Client: My target is a DUF1508 domain-containing protein from Nisaea: MIEIYIECWASPDGIRYPWSIWQDGRQVDSSHATSLYENPDEAEEAARKYCNDVLKTSPSNVVRL

My starting design is an antibody Fv: VH: QVQLQQSGAELVKPGASVKISCKASGYTFTSSISNWVKQRPGKGLEWIGQINHYNGDTNYNGKFKGKATLTADKSSSTAYMQFSSLTSEDSAVYFCARGHIVPPGAMDYWGQGTTLTVSS VL: DIQMTQTTSSLSASLGDRVSISCRASQDINYDLNWYQQKPDGTVKLLIHYTYFWGSGVPSRFSGSGFGTDYSLTITNLEQEDIATYFCQQSLELPLTFGAGTKLEIK

How does it sit on the target?

Consultant: Every structure here, and every verdict on binding, is computed rather than measured. H: and L: mark the binder's heavy and light chains, target residues have no prefix, and numbering runs sequentially along each chain.

The Fv gathers around W9, on a target strand. H:V102 and H:P103 of CDR-H3 lie against it, as do framework residue L:H49 and CDR-L2 residues L:Y50 and L:F53. Nearby, L:W54 forms a backbone-to-backbone hydrogen bond with A10. H:P104 and H:Y54 reach the loop residues H32 and D24, respectively. This is our baseline, which any better variant replaces.

Client: What happens to binding in the L:F53->W variant?

Consultant: It likely goes down sharply. The phenylalanine nestles among W9, A10, S11, R16 and L36, whereas the tryptophan variant has no reliable pose. The larger double ring may not fit that space.

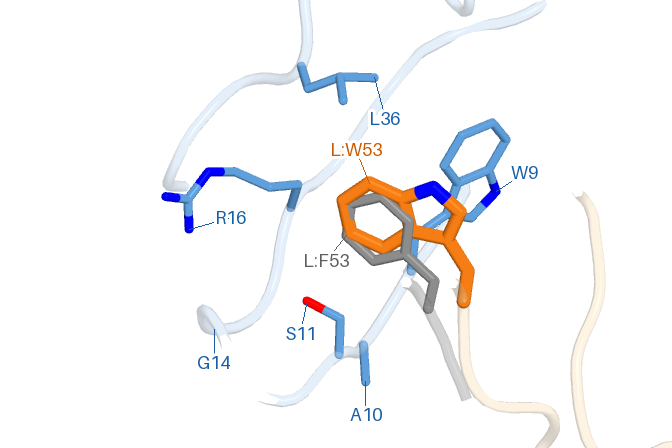
The L:F53->W edit, with the old side chain gray, the new one orange, and target residues including W9, S11, R16 and L36 blue. Dashes in these pictures mark polar contacts in a single prediction; the description keeps to bonds found in a majority of the models.

Client: True or false: the L:Y50->F variant would outperform the baseline in binding the target.

Consultant: False, the two are predicted to roughly tie. The ring still rests on W9 and now also touches H32, so the hydroxyl seems dispensable. The baseline keeps its tyrosine.

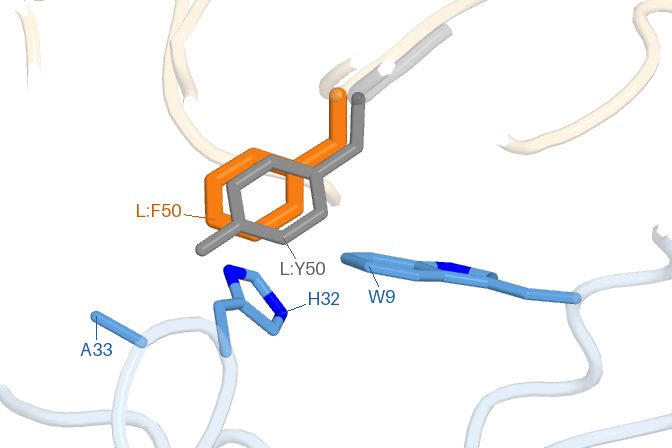
The L:Y50->F edit beside target residues W9, H32 and A33.

Client: Up, down, or flat: binding after H:Y54->T with H:P104->W?

Consultant: Down, by prediction. The tyrosine meets D24 and the proline meets H32, but their replacements cannot be placed with confidence. One edit removes an aromatic ring and the other puts a bulky one into CDR-H3; either could be responsible.

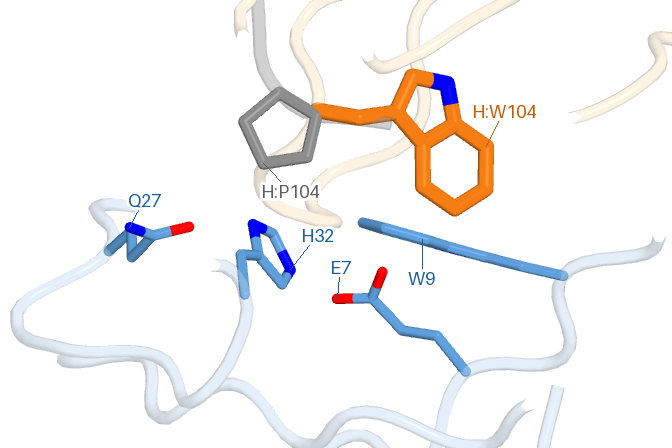
The H:P104->W edit with target residues E7, W9, Q27 and H32.

Client: Can L:F53->L be regarded as beneficial for engagement of the target?

Consultant: No, it is predicted to be highly detrimental. The fit between W9 and the neighbouring loops gives way to an uncertain pose. Leucine is hydrophobic too, so this site appears to care about shape, perhaps preferring a flat ring of modest size.

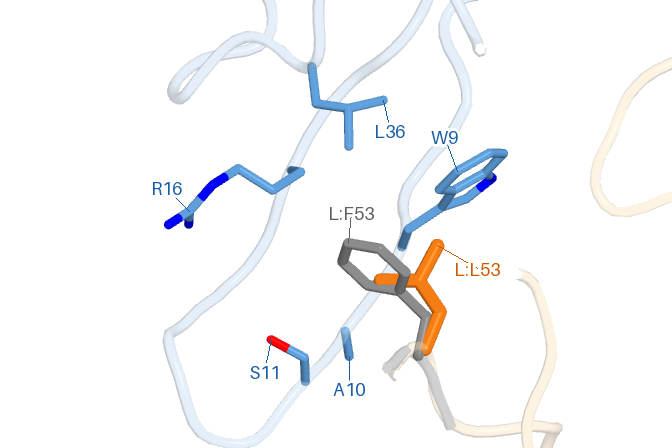
The L:F53->L variant laid onto the earlier pose, with target residues W9, A10, S11, R16 and L36.

Client: What happens to binding in the L:Y50->K variant?

Consultant: It likely falls a long way. A flexible, charged chain replaces the ring against W9, and no convincing complex emerges. Since phenylalanine is tolerated here, the aromatic face is probably what matters.

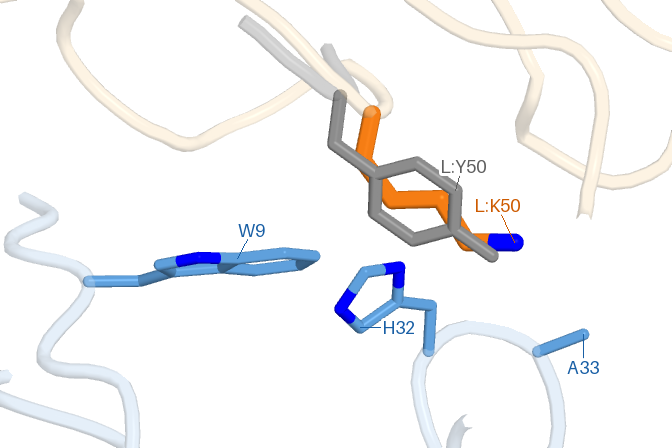
The L:Y50->K edit near target residues W9, H32 and A33.

Client: True or false: H:S31->N with L:D32->Y would outperform the baseline.

Consultant: True, it is predicted to do so by a wide margin. Neither original residue makes a lasting contact. Now H:N31, in CDR-H1, hydrogen-bonds to Y5, while L:Y32, in CDR-L1, both leans on H32 and hydrogen-bonds to it.

Hydrogen bonds also appear from H:N52 to the G25 backbone, from the H:I101 backbone to Q27, and from the H:V102 backbone to W9. The longer side chains may help seat the whole Fv, though neither edit can take the credit alone. Both enter the baseline.

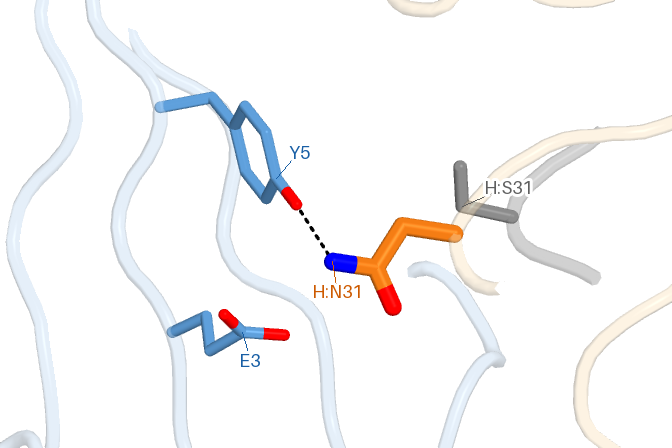
The H:S31->N edit with target residues E3 and Y5.

Client: Up, down, or flat: binding after L:W54->Y?

Consultant: Far down, in the prediction. Tryptophan covers A10, S11 and P12 while its backbone pairs with A10; with tyrosine, the pose is unresolved. Tyrosine has the same backbone groups, so the broad indole may be what holds this stretch in place.

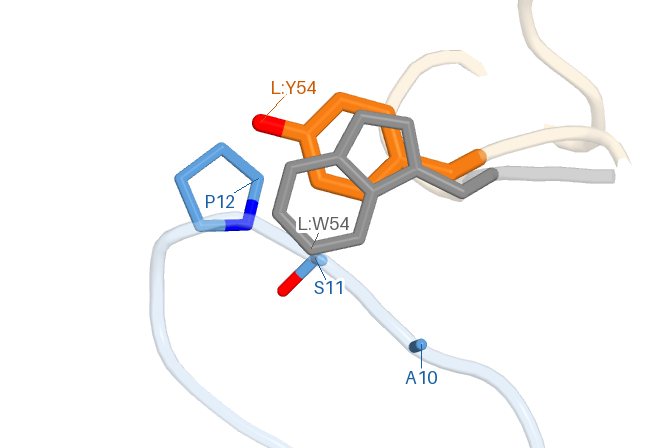
The L:W54->Y edit alongside target residues A10, S11 and P12.

Client: Can H:V102->T with L:W54->S be regarded as beneficial?

Consultant: No, the pair is expected to be very harmful. In the baseline, H:V102 hydrogen-bonds through its backbone to E7 and W9 and also touches P18, S20 and H32. The variant has no dependable pose. Threonine brings a hydroxyl into those close quarters, and serine strips the indole from A10 through P12. Losing the tryptophan could suffice, so the threonine's own effect is unknown.

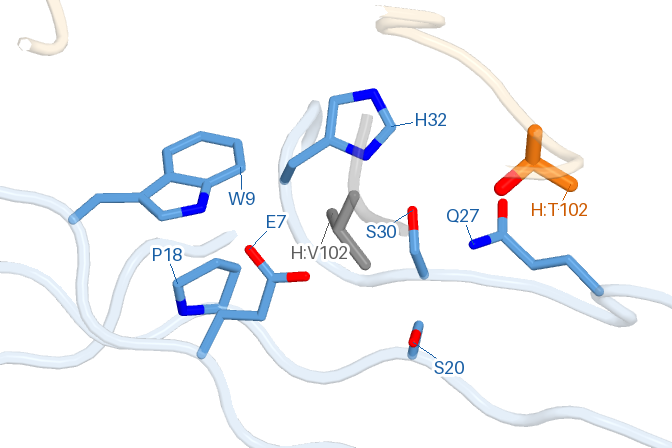
The H:V102->T edit laid onto the earlier pose, with target residues including E7, W9, P18, S20 and H32.

Client: What happens to binding in the L:Y32->F variant?

Consultant: It likely drops steeply. Without the hydroxyl, the hydrogen bond to H32 goes and the ring no longer stays on the target. H:V102 and H:P103 also lose H32, and the H:I101 backbone loses its bond to Q27. The hydroxyl seems to steady CDR-H3's contacts as well as its own ring.

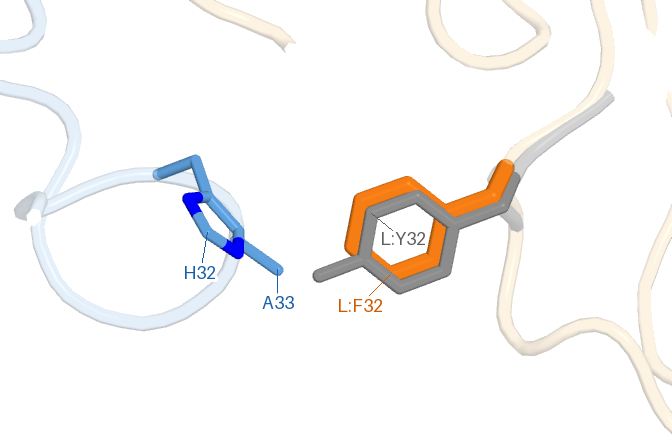
The L:Y32->F edit with target residues H32 and A33.

Client: True or false: the L:F53->N variant would outperform the baseline.

Consultant: False, it is predicted to underperform badly. Phenylalanine here contacts W9, S11 and L36, while the asparagine variant finds no trustworthy placement. A small polar amide presumably cannot supply the ring's nonpolar surface.

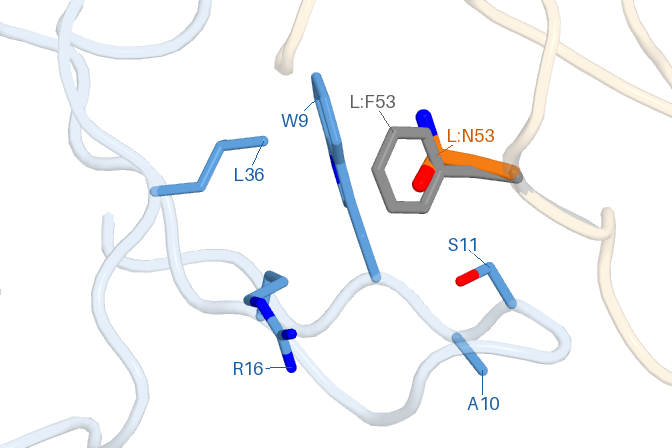
The L:F53->N variant laid onto the earlier pose, with target residues W9, A10, S11, R16 and L36.

Client: Up, down, or flat: binding after H:P103->I?

Consultant: Up, as modelled. Isoleucine touches W9 and H32 just as proline does, so its own partners don't explain the gain. Around it, H:H100 gains a hydrogen bond to E7 and the H:I101 backbone gains bonds to S20 and W22, while the H:V102 backbone loses its bond to W9. Releasing proline's constraint may let the loop settle better against the strands. This becomes the baseline.

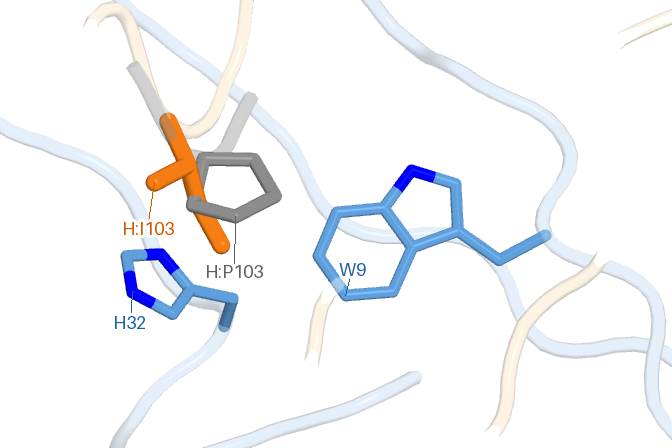
The H:P103->I edit beside target residues W9 and H32.

Client: Can L:Y32->R be regarded as beneficial for engagement of the target?

Consultant: No, it is predicted to be strongly detrimental. Arginine still hydrogen-bonds to H32 but no longer lies against it. L:F53 picks up R16, and a close approach between the negative charges of H:D108 and E7 disappears, yet these do not compensate. Taken with the phenylalanine variant, this suggests that H32 needs a ring and a hydrogen bond together.

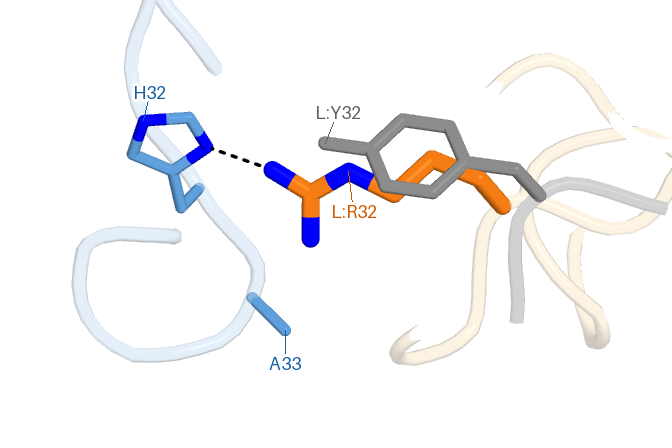
The L:Y32->R edit near target residues H32 and A33.

Client: What happens to binding in the L:W54->E variant?

Consultant: It likely goes down a great deal. Glutamate keeps neither the backbone bond to A10 nor the contact along A10, S11 and P12. A charged side chain that favors water seems a poor substitute for the indole on this uncharged patch.

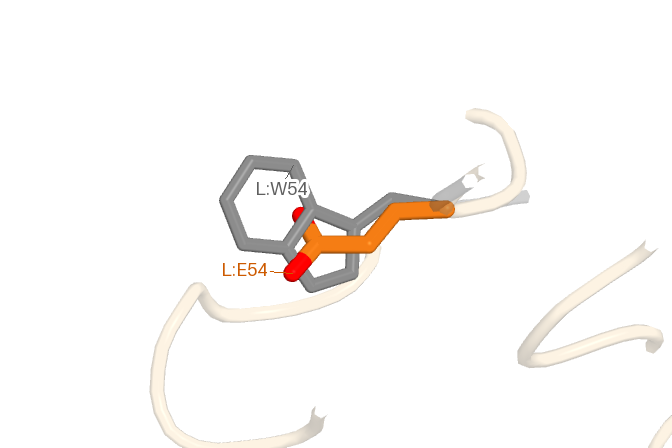
The L:W54->E edit, with the old binder laid onto the new pose.

Client: True or false: the H:H100->R variant would outperform the baseline.

Consultant: True, it is expected to bind better. Histidine hydrogen-bonds to E7 and touches W9, whereas arginine forms a salt bridge with E7. The backbones of H:I101 and H:V102 also gain bonds to E7, and H:I101 reaches L65. In exchange, H:I101 gives up its bonds to S20 and W22, and H:P104 leaves Q27. A long, positive side chain plausibly suits this acidic spot, and the edit joins the baseline.

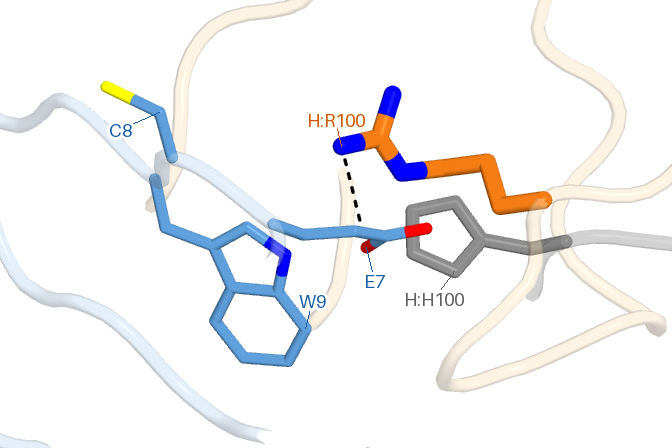
The H:H100->R edit with target residues E7, C8 and W9.

Client: Up, down, or flat: binding after H:I101->A?

Consultant: About flat, by prediction. Alanine keeps the Y5 contact and the backbone bonds to E7 and Q27. It loses packing against W22 and L65, and L:F53 slips from R16 and L36, but backbone bonds to S20 and W22 return. These changes may offset each other. The baseline retains isoleucine.

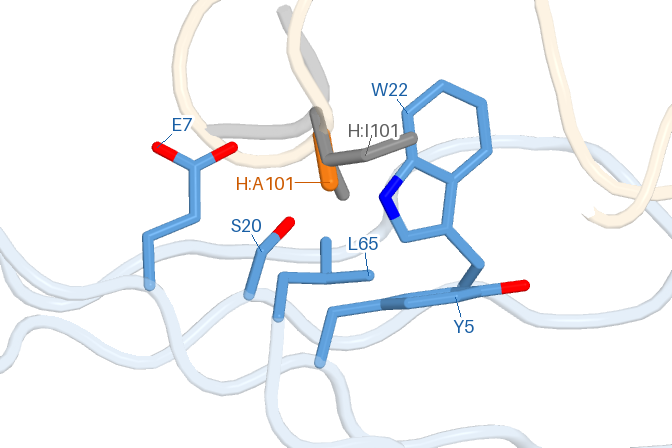
The H:I101->A edit among target residues Y5, E7, S20, W22 and L65.

Client: Which design comes out best overall?

Consultant: The one carrying H:S31->N, L:D32->Y, H:P103->I and H:H100->R, which is predicted to bind far better than the start, with a confidently modelled interface: VH: QVQLQQSGAELVKPGASVKISCKASGYTFTNSISNWVKQRPGKGLEWIGQINHYNGDTNYNGKFKGKATLTADKSSSTAYMQFSSLTSEDSAVYFCARGRIVIPGAMDYWGQGTTLTVSS VL: DIQMTQTTSSLSASLGDRVSISCRASQDINYYLNWYQQKPDGTVKLLIHYTYFWGSGVPSRFSGSGFGTDYSLTITNLEQEDIATYFCQQSLELPLTFGAGTKLEIK

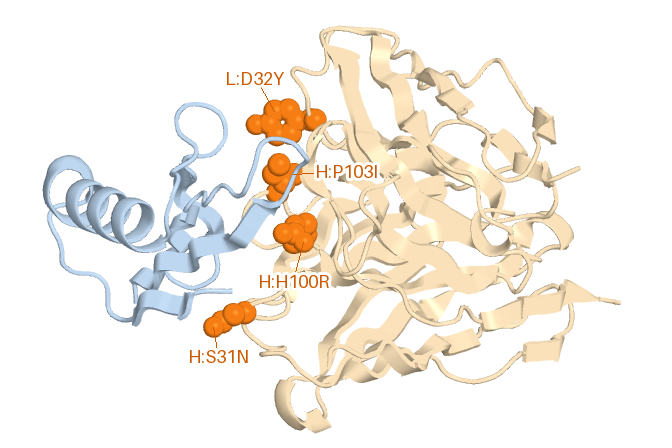
The final complex, with the target pale blue, the binder pale orange, and side chains that differ from the start as orange spheres.

Client: So what does this target want from a binder?

Consultant: The predictions favor surrounding W9 with aromatic and branched nonpolar side chains: L:F53, tyrosine or phenylalanine at L:50, H:V102 and H:I103. They also favor L:W54 along A10 through P12, and L:Y32 offering both ring and hydroxyl to H32.

On the polar side, they favor H:R100 opposite E7, supported by hydrogen bonds from the CDR-H3 backbone to E7 and Q27. H:N31 bonds to Y5, though its separate worth is untested, and H:101 accepts either isoleucine or alanine.

They argue against resizing or removing the rings at L:53 and L:54, putting lysine at L:50, or giving L:32 only half of tyrosine's chemistry.